The binder covers a mixed surface on a Nocardia protein containing a bifunctional DNA primase/polymerase N-terminal domain. Strands and a neighbouring helix present largely nonpolar side chains, while the surrounding loops offer charged groups and exposed backbone. The binder, a 65-residue miniprotein, meets this surface with its second and third helices and the loop between them. All structures and binding outcomes here are computed rather than measured.

Target sequence: MSAIVIPDDHPRVHELAAYRQRYLTAFGCATFLSPATGALTLISDQYAAVLTSKRRGVQIVDALHPKVVPVVATRPQVWMFLTARPLATDDIAAMISSLYGCGGTVLLLPGDEIPLPTPGSDRRNWITEPGEFPPFAEVVAATIRVASEEAGR

Starting binder, the initial baseline: SISVEEIARRHEAVMRSVRAGGDLRESYARLKQIFYDLENSDEPFPLDLAARIATDAYFVKRAIQ

The predicted pose of the binder on its target:
Amino acid sequence: MSAIVIPDDHPRVHELAAYRQRYLTAFGCATFLSPATGALTLISDQYAAVLTSKRRGVQIVDALHPKVVPVVATRPQVWMFLTARPLATDDIAAMISSLYGCGGTVLLLPGDEIPLPTPGSDRRNWITEPGEFPPFAEVVAATIRVASEEAGR
Amino acid sequence: SISVEEIARRHEAVMRSVRAGGDLRESYARLKQIFYDLENSDEPFPLDLAARIATDAYFVKRAIQ
């Protein structure tokens, strides 16, 4: 796999290299600097993500406690939960259908581009840094539960 | 960078093509590109629009033979 090389003359070359190494340790695969956006970007068949509002995301963190889930905040009020890839037995179409009725949730699936916090940009910041990655279905189920409680009020 | 309004117009145009029987593989590629352009836009991330684009992309991909 060819990694995107950080240009030697990039104004933040040392910070970017340090973050790429940090992400290599955390994810076990290289990240690349997208030339279009300047964001360090994860593309991997091992990870997935759930994007939701910050307000809903706070409730999801509480529902998953004591499990610690990696979370990226995207300005202004979007949270992305990073998870392990879905299991082969997970019914993705059913999950999407359940979330569609609740609104406000995006699923990123293996192979999708996952932009990460990048030096020099305040667009994305870690709320909870990577550690273990929870099962995809567990985060989706918590999301559906929280969203359903909102609608039932 | 591309505006959220322009992304919404492009999304609708792709879905009109899908409903009219257009090339699903081309439509899937366009939806993925639109989503990544949205992720990289300077504007605030519009979660509901992003969800519709991602959902449409998923089902268009499933429909490819």
């Amino acid at each position: 796999m060819s990694a995107i090389v950080i240009p030697d003359d990039h104004p933040r070359v040392h910070e970017l290299a340090a973050y790429r190494q940090r992400y290599l340790t955390a994810f076990g695969c290289a990240t690349f600097l997208s030339p279009a956006t300047g964001a360090l970007t994860l593309i991997s068949d091992q990870y997935a993500a759930v994007l939701t509002s910050k307000r809903r995301g706070v409730q999801i963190v509480d529902a998953l406690h004591p499990k610690v889930v990696p979370v990226v905040a995207t300005r202004p009020q979007v949270w992305m939960f990073l998870t392990a890839r879905p299991l082969a037995t997970d019914d993705i179409a059913a999950m999407i259908s359940s979330l569609y009725g609740c609104g406000g949730t995006v699923l990123l699936l293996p192979g999708d581009e996952i932009p990460l916090p990048t030096p020099g940009s305040d667009r994305r910041n870690w709320i909870t840094e990577p550690g273990e990655f929870p099962p995809f279905a567990e985060v989706v189920a918590a999301t559906i539960r929280v969203a359903s409680e909102e609608a039932g009020r | 960078s591309i505006s959220v309004e322009e992304i919404a117009r492009r999304h609708e145009a792709v879905m009109r093509s899908v409903r009219a029987g257009g090339d699903l593989r081309e439509s899937y590629a366009r939806l993925k590109q639109i989503f990544y352009d949205l992720e990289n836009s300077d504007e605030p991330f519009p979660l509901d629009l992003a969800a519709r684009i991602a959902t449409d992309a998923y089902f268009v991909k499933r429909a490819i033979q």

The first design makes the substitution Phe45→Glu in the binder's connecting loop, and predicted affinity stays about level with the baseline. The phenylalanine rests against target Leu51 and Val78, whereas glutamate finds no lasting partner, and binder Leu47 also slips off Leu51. The contacts do not explain why these losses cost so little. Phe45 stays.

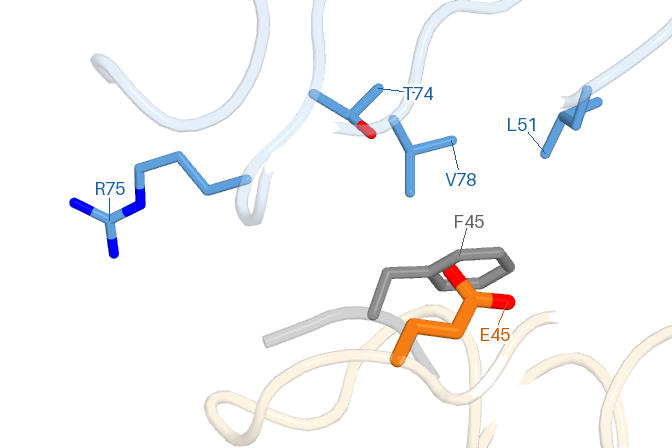
Phe45→Glu near target Leu51, Thr74, Arg75 and Val78, with the old side chain gray, the new one orange and target residues blue. Here and below, any dashes link polar atoms that lie close in one sampled model; the text goes by what most predictions agree on, which may be fewer bonds.

The Ala54→Pro variant, in the third helix, is one to drop, as it is predicted to bind worse. Alanine only grazes target Val106, and proline grazes Val106 and Leu107. Although small contacts appear elsewhere, binder Tyr36 loses its hydrogen bond to the target's Glu113 backbone, and binder Leu47 and Tyr58 leave target Leu51 and Ala93, respectively. Proline lacks an amide hydrogen and may distort the helix.

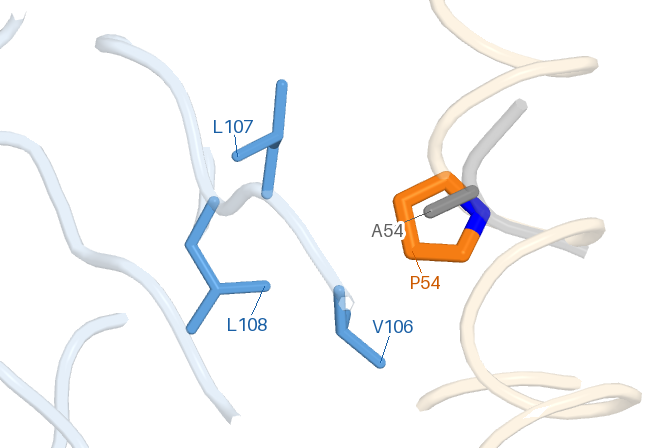
Ala54→Pro beside target Val106, Leu107 and Leu108.

The Leu38→Ile variant, in the second helix, is expected to leave the binder about as able to bind as before. Neither isomer holds a contact with the target. Binder Asn40 gains a hydrogen bond to the target's Ala36 backbone while binder Leu47 loses touch with target Leu51. The baseline is unchanged.

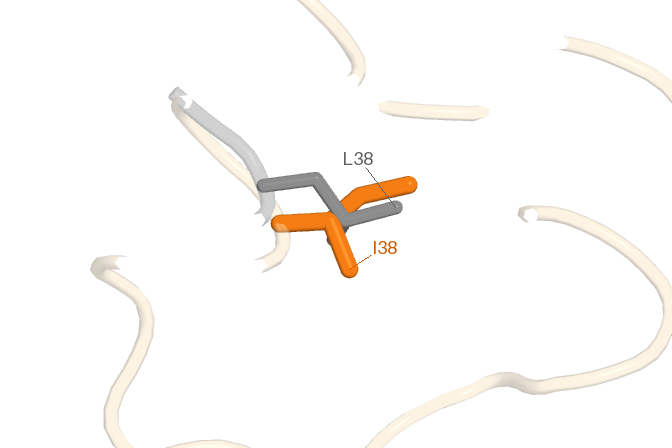
Leu38→Ile, with no target residue close enough to draw.

Should Ala54→Trp be made, recognition of the target is predicted to deteriorate. The tryptophan reaches much farther than alanine, lying against target Val106 and Asp112 and hydrogen bonding to the Leu107 backbone. However, binder Leu47 loses target Leu51, and binder Phe59 loses target Ala93. The large ring may prop the third helix away from its other partners, so Ala54 is retained.

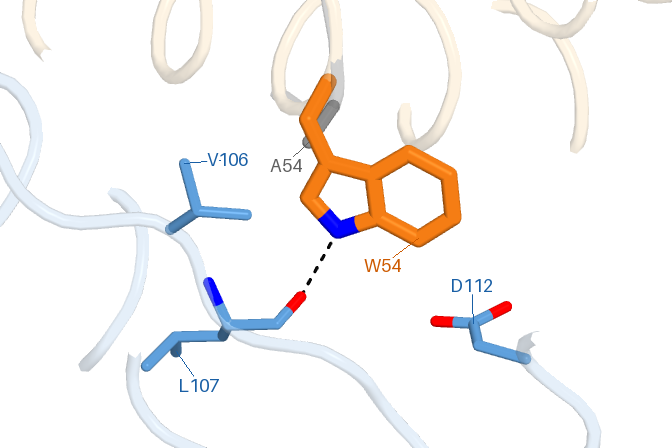
Ala54→Trp beside target Val106, Leu107 and Asp112.

With Glu39→Trp, near the end of the second helix, predicted binding improves. Glutamate touches target Pro115 and makes a backbone hydrogen bond with Arg124. Tryptophan keeps Pro115, extends across target Leu51, Thr74 and Val78, and makes its backbone bond with Arg123 instead. A broad aromatic ring probably suits this largely nonpolar patch better than a carboxylate, which is costly to strip of water. This design becomes the baseline.

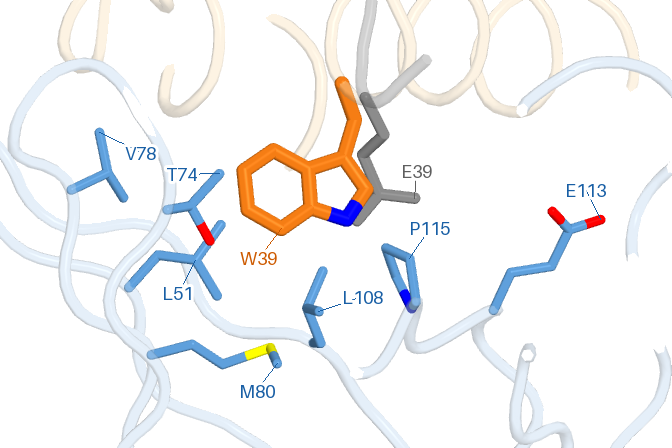
Glu39→Trp among target Leu51, Thr74, Val78 and Pro115.

For Arg52→Leu, in the third helix, computed affinity remains close to that of the Trp39 baseline. Arginine only brushes target Tyr100, while leucine settles against it. The closer nonpolar contact brings no clear benefit, and the substitution is not carried forward.

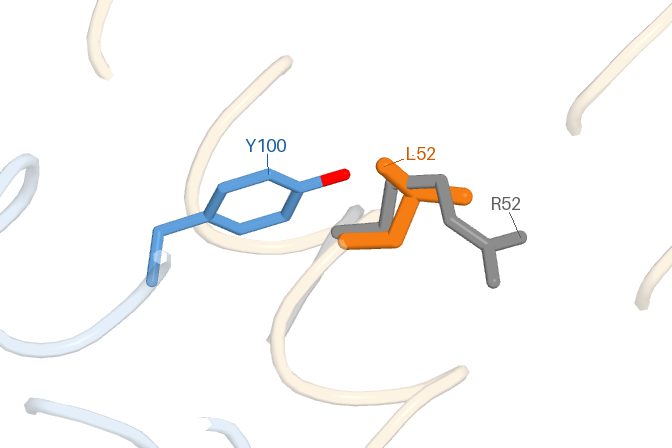
Arg52→Leu beside target Tyr100.

The Ser41→Ile variant, in the connecting loop, is a keeper, predicted to bind better. The backbone hydrogen bond at this position moves from target Arg123 to Arg75. Binder Leu38 and Trp39 also gain backbone bonds with Arg75, and binder Asn40 bonds to the target's Ala36 backbone. Since the gains run through the main chain, the branched isoleucine may act by favoring a loop shape that fits around Arg75. The baseline now carries Trp39 and Ile41.

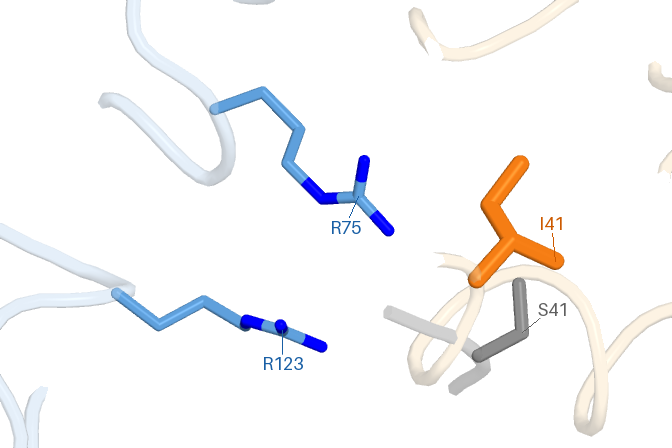
Ser41→Ile near target Arg75 and Arg123.

The Phe35→Ile variant, in the second helix, is expected to leave the binder far less able to bind. Phenylalanine lies across target Val106 and Leu108, and isoleucine holds neither. The binder's Lys32 salt bridge with target Asp112 disappears, as do the bonds from binder Tyr36 to target Glu113 and from binder Leu38 to target Arg75. Tyr36 and Trp39 find other contacts, but these apparently cannot replace the reach of the ring. Phe35 stays.

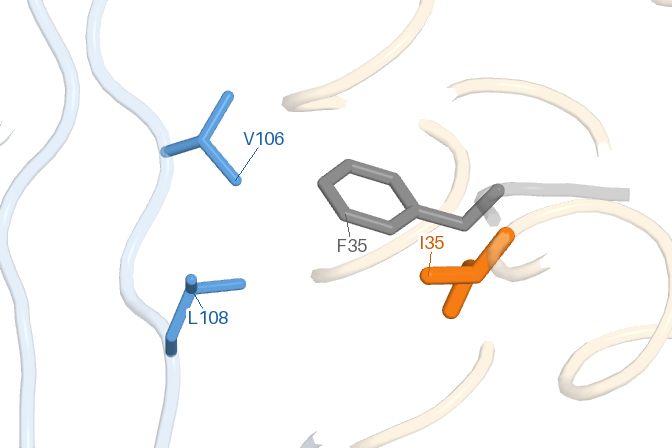
Phe35→Ile beside target Val106 and Leu108.

Should Glu43→Met be made in the loop, modelled recognition weakens. The glutamate's backbone bonds with target Arg75, whereas methionine has no stable contact. Binder Leu38 and Trp39 also let go of Arg75, and Trp39 leaves target Thr74, although binder Pro44 now meets target Pro76. An acidic residue may help hold the loop near the arginine, so Glu43 remains.

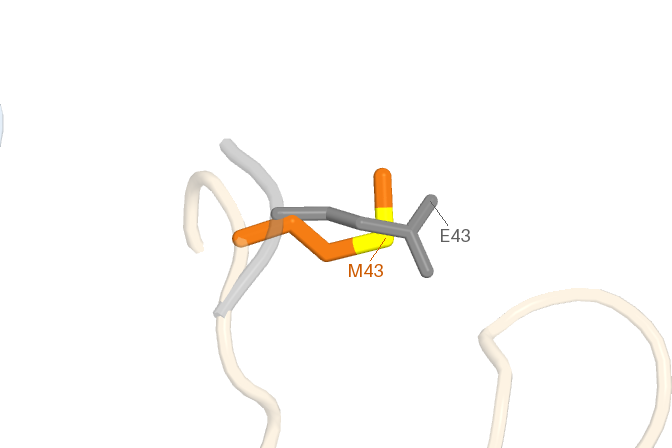
Glu43→Met, with no target residue near enough to be shown.

As for Phe35→Leu, predicted binding suffers, though less severely than with isoleucine. Leucine likewise fails to hold target Val106 and Leu108. Binder Leu38, Trp39 and Glu43 lose their backbone bonds with target Arg75, while binder Ile41 gains one with Arg123. Both aliphatic substitutions are set aside, and together they suggest that this site needs the length and flat face of a ring as well as hydrophobicity.

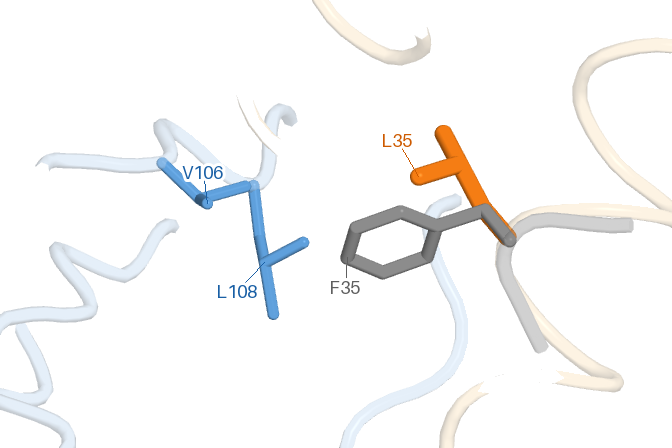
Phe35→Leu beside target Val106 and Leu108.

The Leu38→Gln variant's predicted affinity sinks below the baseline. Leu38 now makes a backbone bond with target Arg75, which is lost with glutamine, along with that of binder Glu43. Isoleucine was tolerated here in the starting design, so a nonpolar side chain may help position the end of the helix, although the two substitutions have different backgrounds. Leu38 is kept.

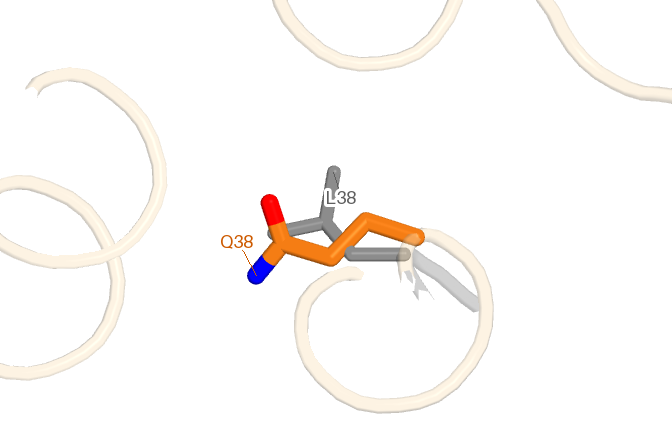
Leu38→Gln, with no target residue within drawing range.

The Leu47→Ser variant, early in the third helix, is one to discard, with far worse predicted binding. Leucine nestles among target Leu51, Thr52, Ser53, Val78 and Gly104, and serine retains only Gly104. Binder Leu38, Trp39 and Ile41 also lose target Arg75, with Ile41 turning to Arg123. The small polar side chain probably leaves this site unfilled and loosens the adjoining loop.

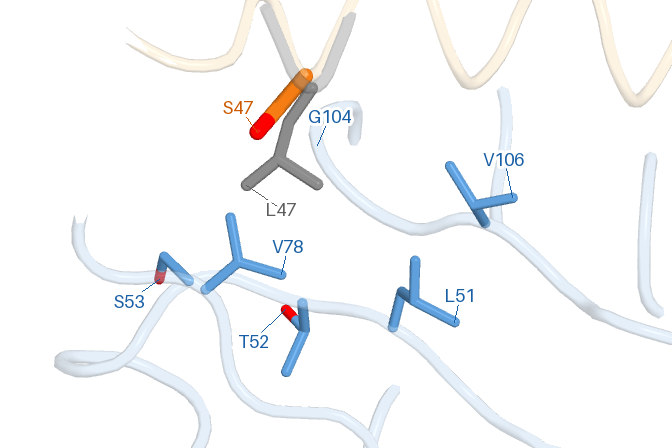
Leu47→Ser among target Leu51, Thr52, Ser53, Val78 and Gly104.

The Asp48→Gln variant, next along that helix, is expected to leave the binder less able to bind. Glutamine preserves aspartate's hydrogen bond to the target's Gly104 backbone and adds contact with Gly103. Yet binder Leu38 and Trp39 lose target Arg75, as binder Ile41 picks up Arg123. The shorter aspartate may set a better spacing against the target loop, and it stays.

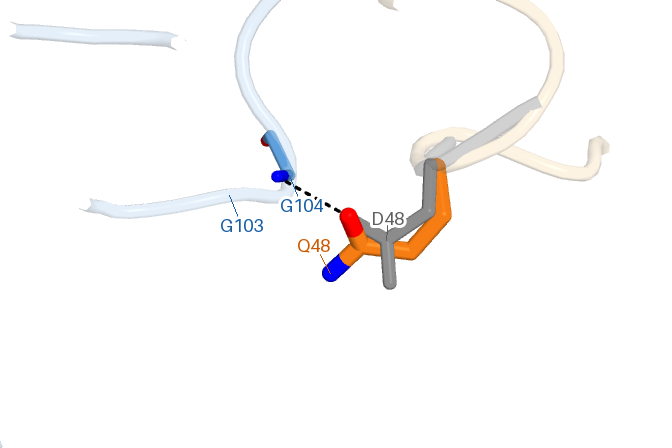
Asp48→Gln beside target Gly103 and Gly104.

Should Phe59→Ile be made, farther along the third helix, recognition is predicted to decline. Phenylalanine touches Ala93 on the target's helix, which the shorter isoleucine seemingly cannot reach. Binder Leu38, Trp39 and Phe45 also lose target Arg75, while binder Ile41 gains Arg123. The ring may help seat this end of the binder, and it is retained.

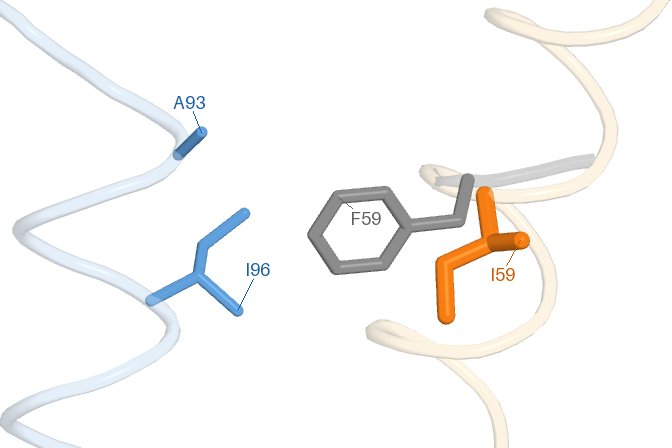
Phe59→Ile near target Ala93 and Ile96.

On the matter of Lys32→Gln, in the second helix, computed binding worsens. Lysine forms a salt bridge with target Asp112, and neutral glutamine makes no lasting contact. Again binder Leu38, Trp39 and Phe45 lose target Arg75 and binder Ile41 gains Arg123. The missing charge pair is the likeliest cause, since similar loop changes follow several unrelated substitutions. Lys32 stays.

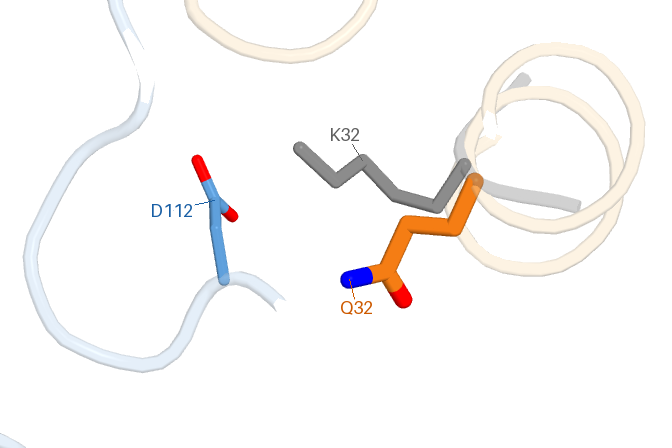
Lys32→Gln beside target Asp112.

With Phe45→Trp in the loop, predicted affinity falls below the baseline. Tryptophan keeps target Leu51 and Val78 but gives up the phenylalanine's contact with Arg75. Binder Leu38 and Glu43 lose Arg75 too, and binder Trp39 loses target Arg123, though binder Phe59 gains target Ile96. Glutamate was tolerated here in the starting design, so the difficulty may be extra bulk disturbing the loop. Phe45 is kept.

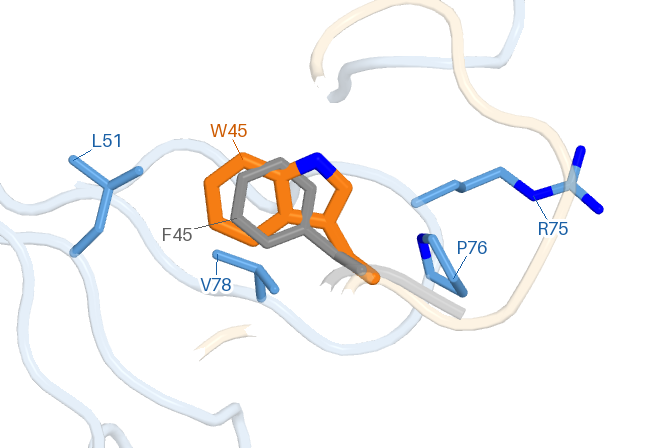
Phe45→Trp near target Leu51, Arg75, Pro76 and Val78.

The best design overall combines Glu39→Trp and Ser41→Ile. It is predicted to bind far better than the starting binder, and its interface is modelled with confidence.

Final binder: SISVEEIARRHEAVMRSVRAGGDLRESYARLKQIFYDLWNIDEPFPLDLAARIATDAYFVKRAIQ

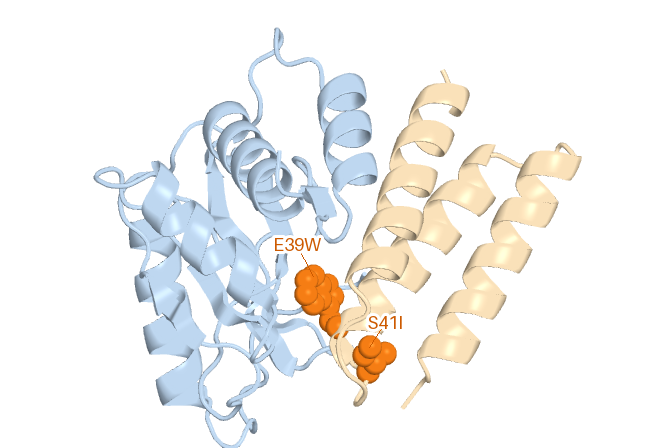
The whole final complex, with the target pale blue, the binder pale orange and the side chains that differ from the start as orange spheres.

The predictions favor a binder that covers the target's nonpolar strand surface with well-fitted side chains. Binder Phe35, over target Val106 and Leu108, and binder Leu47, between target Leu51, Val78 and Gly104, show the largest losses when replaced. Position 39 benefits from tryptophan spanning target Leu51, Thr74 and Pro115. Binder Phe59 is preferred against target Ala93, alongside the untested Thr55 and Tyr58, which also meet the target's helix.

Around that core, the predictions favor a positive charge at binder position 32 for target Asp112, a short aspartate at 48 for the target's Gly104 backbone, and Leu38, Ile41 and Glu43 to present the binder's backbone to target Arg75. They argue against smaller aliphatic residues at 35 or 59, a small polar residue at 47, proline or bulk at 54, and tryptophan at 45. Added contact at one position is not enough, as positions 48, 52 and 54 show, and a substitution is best judged by what happens across the whole interface.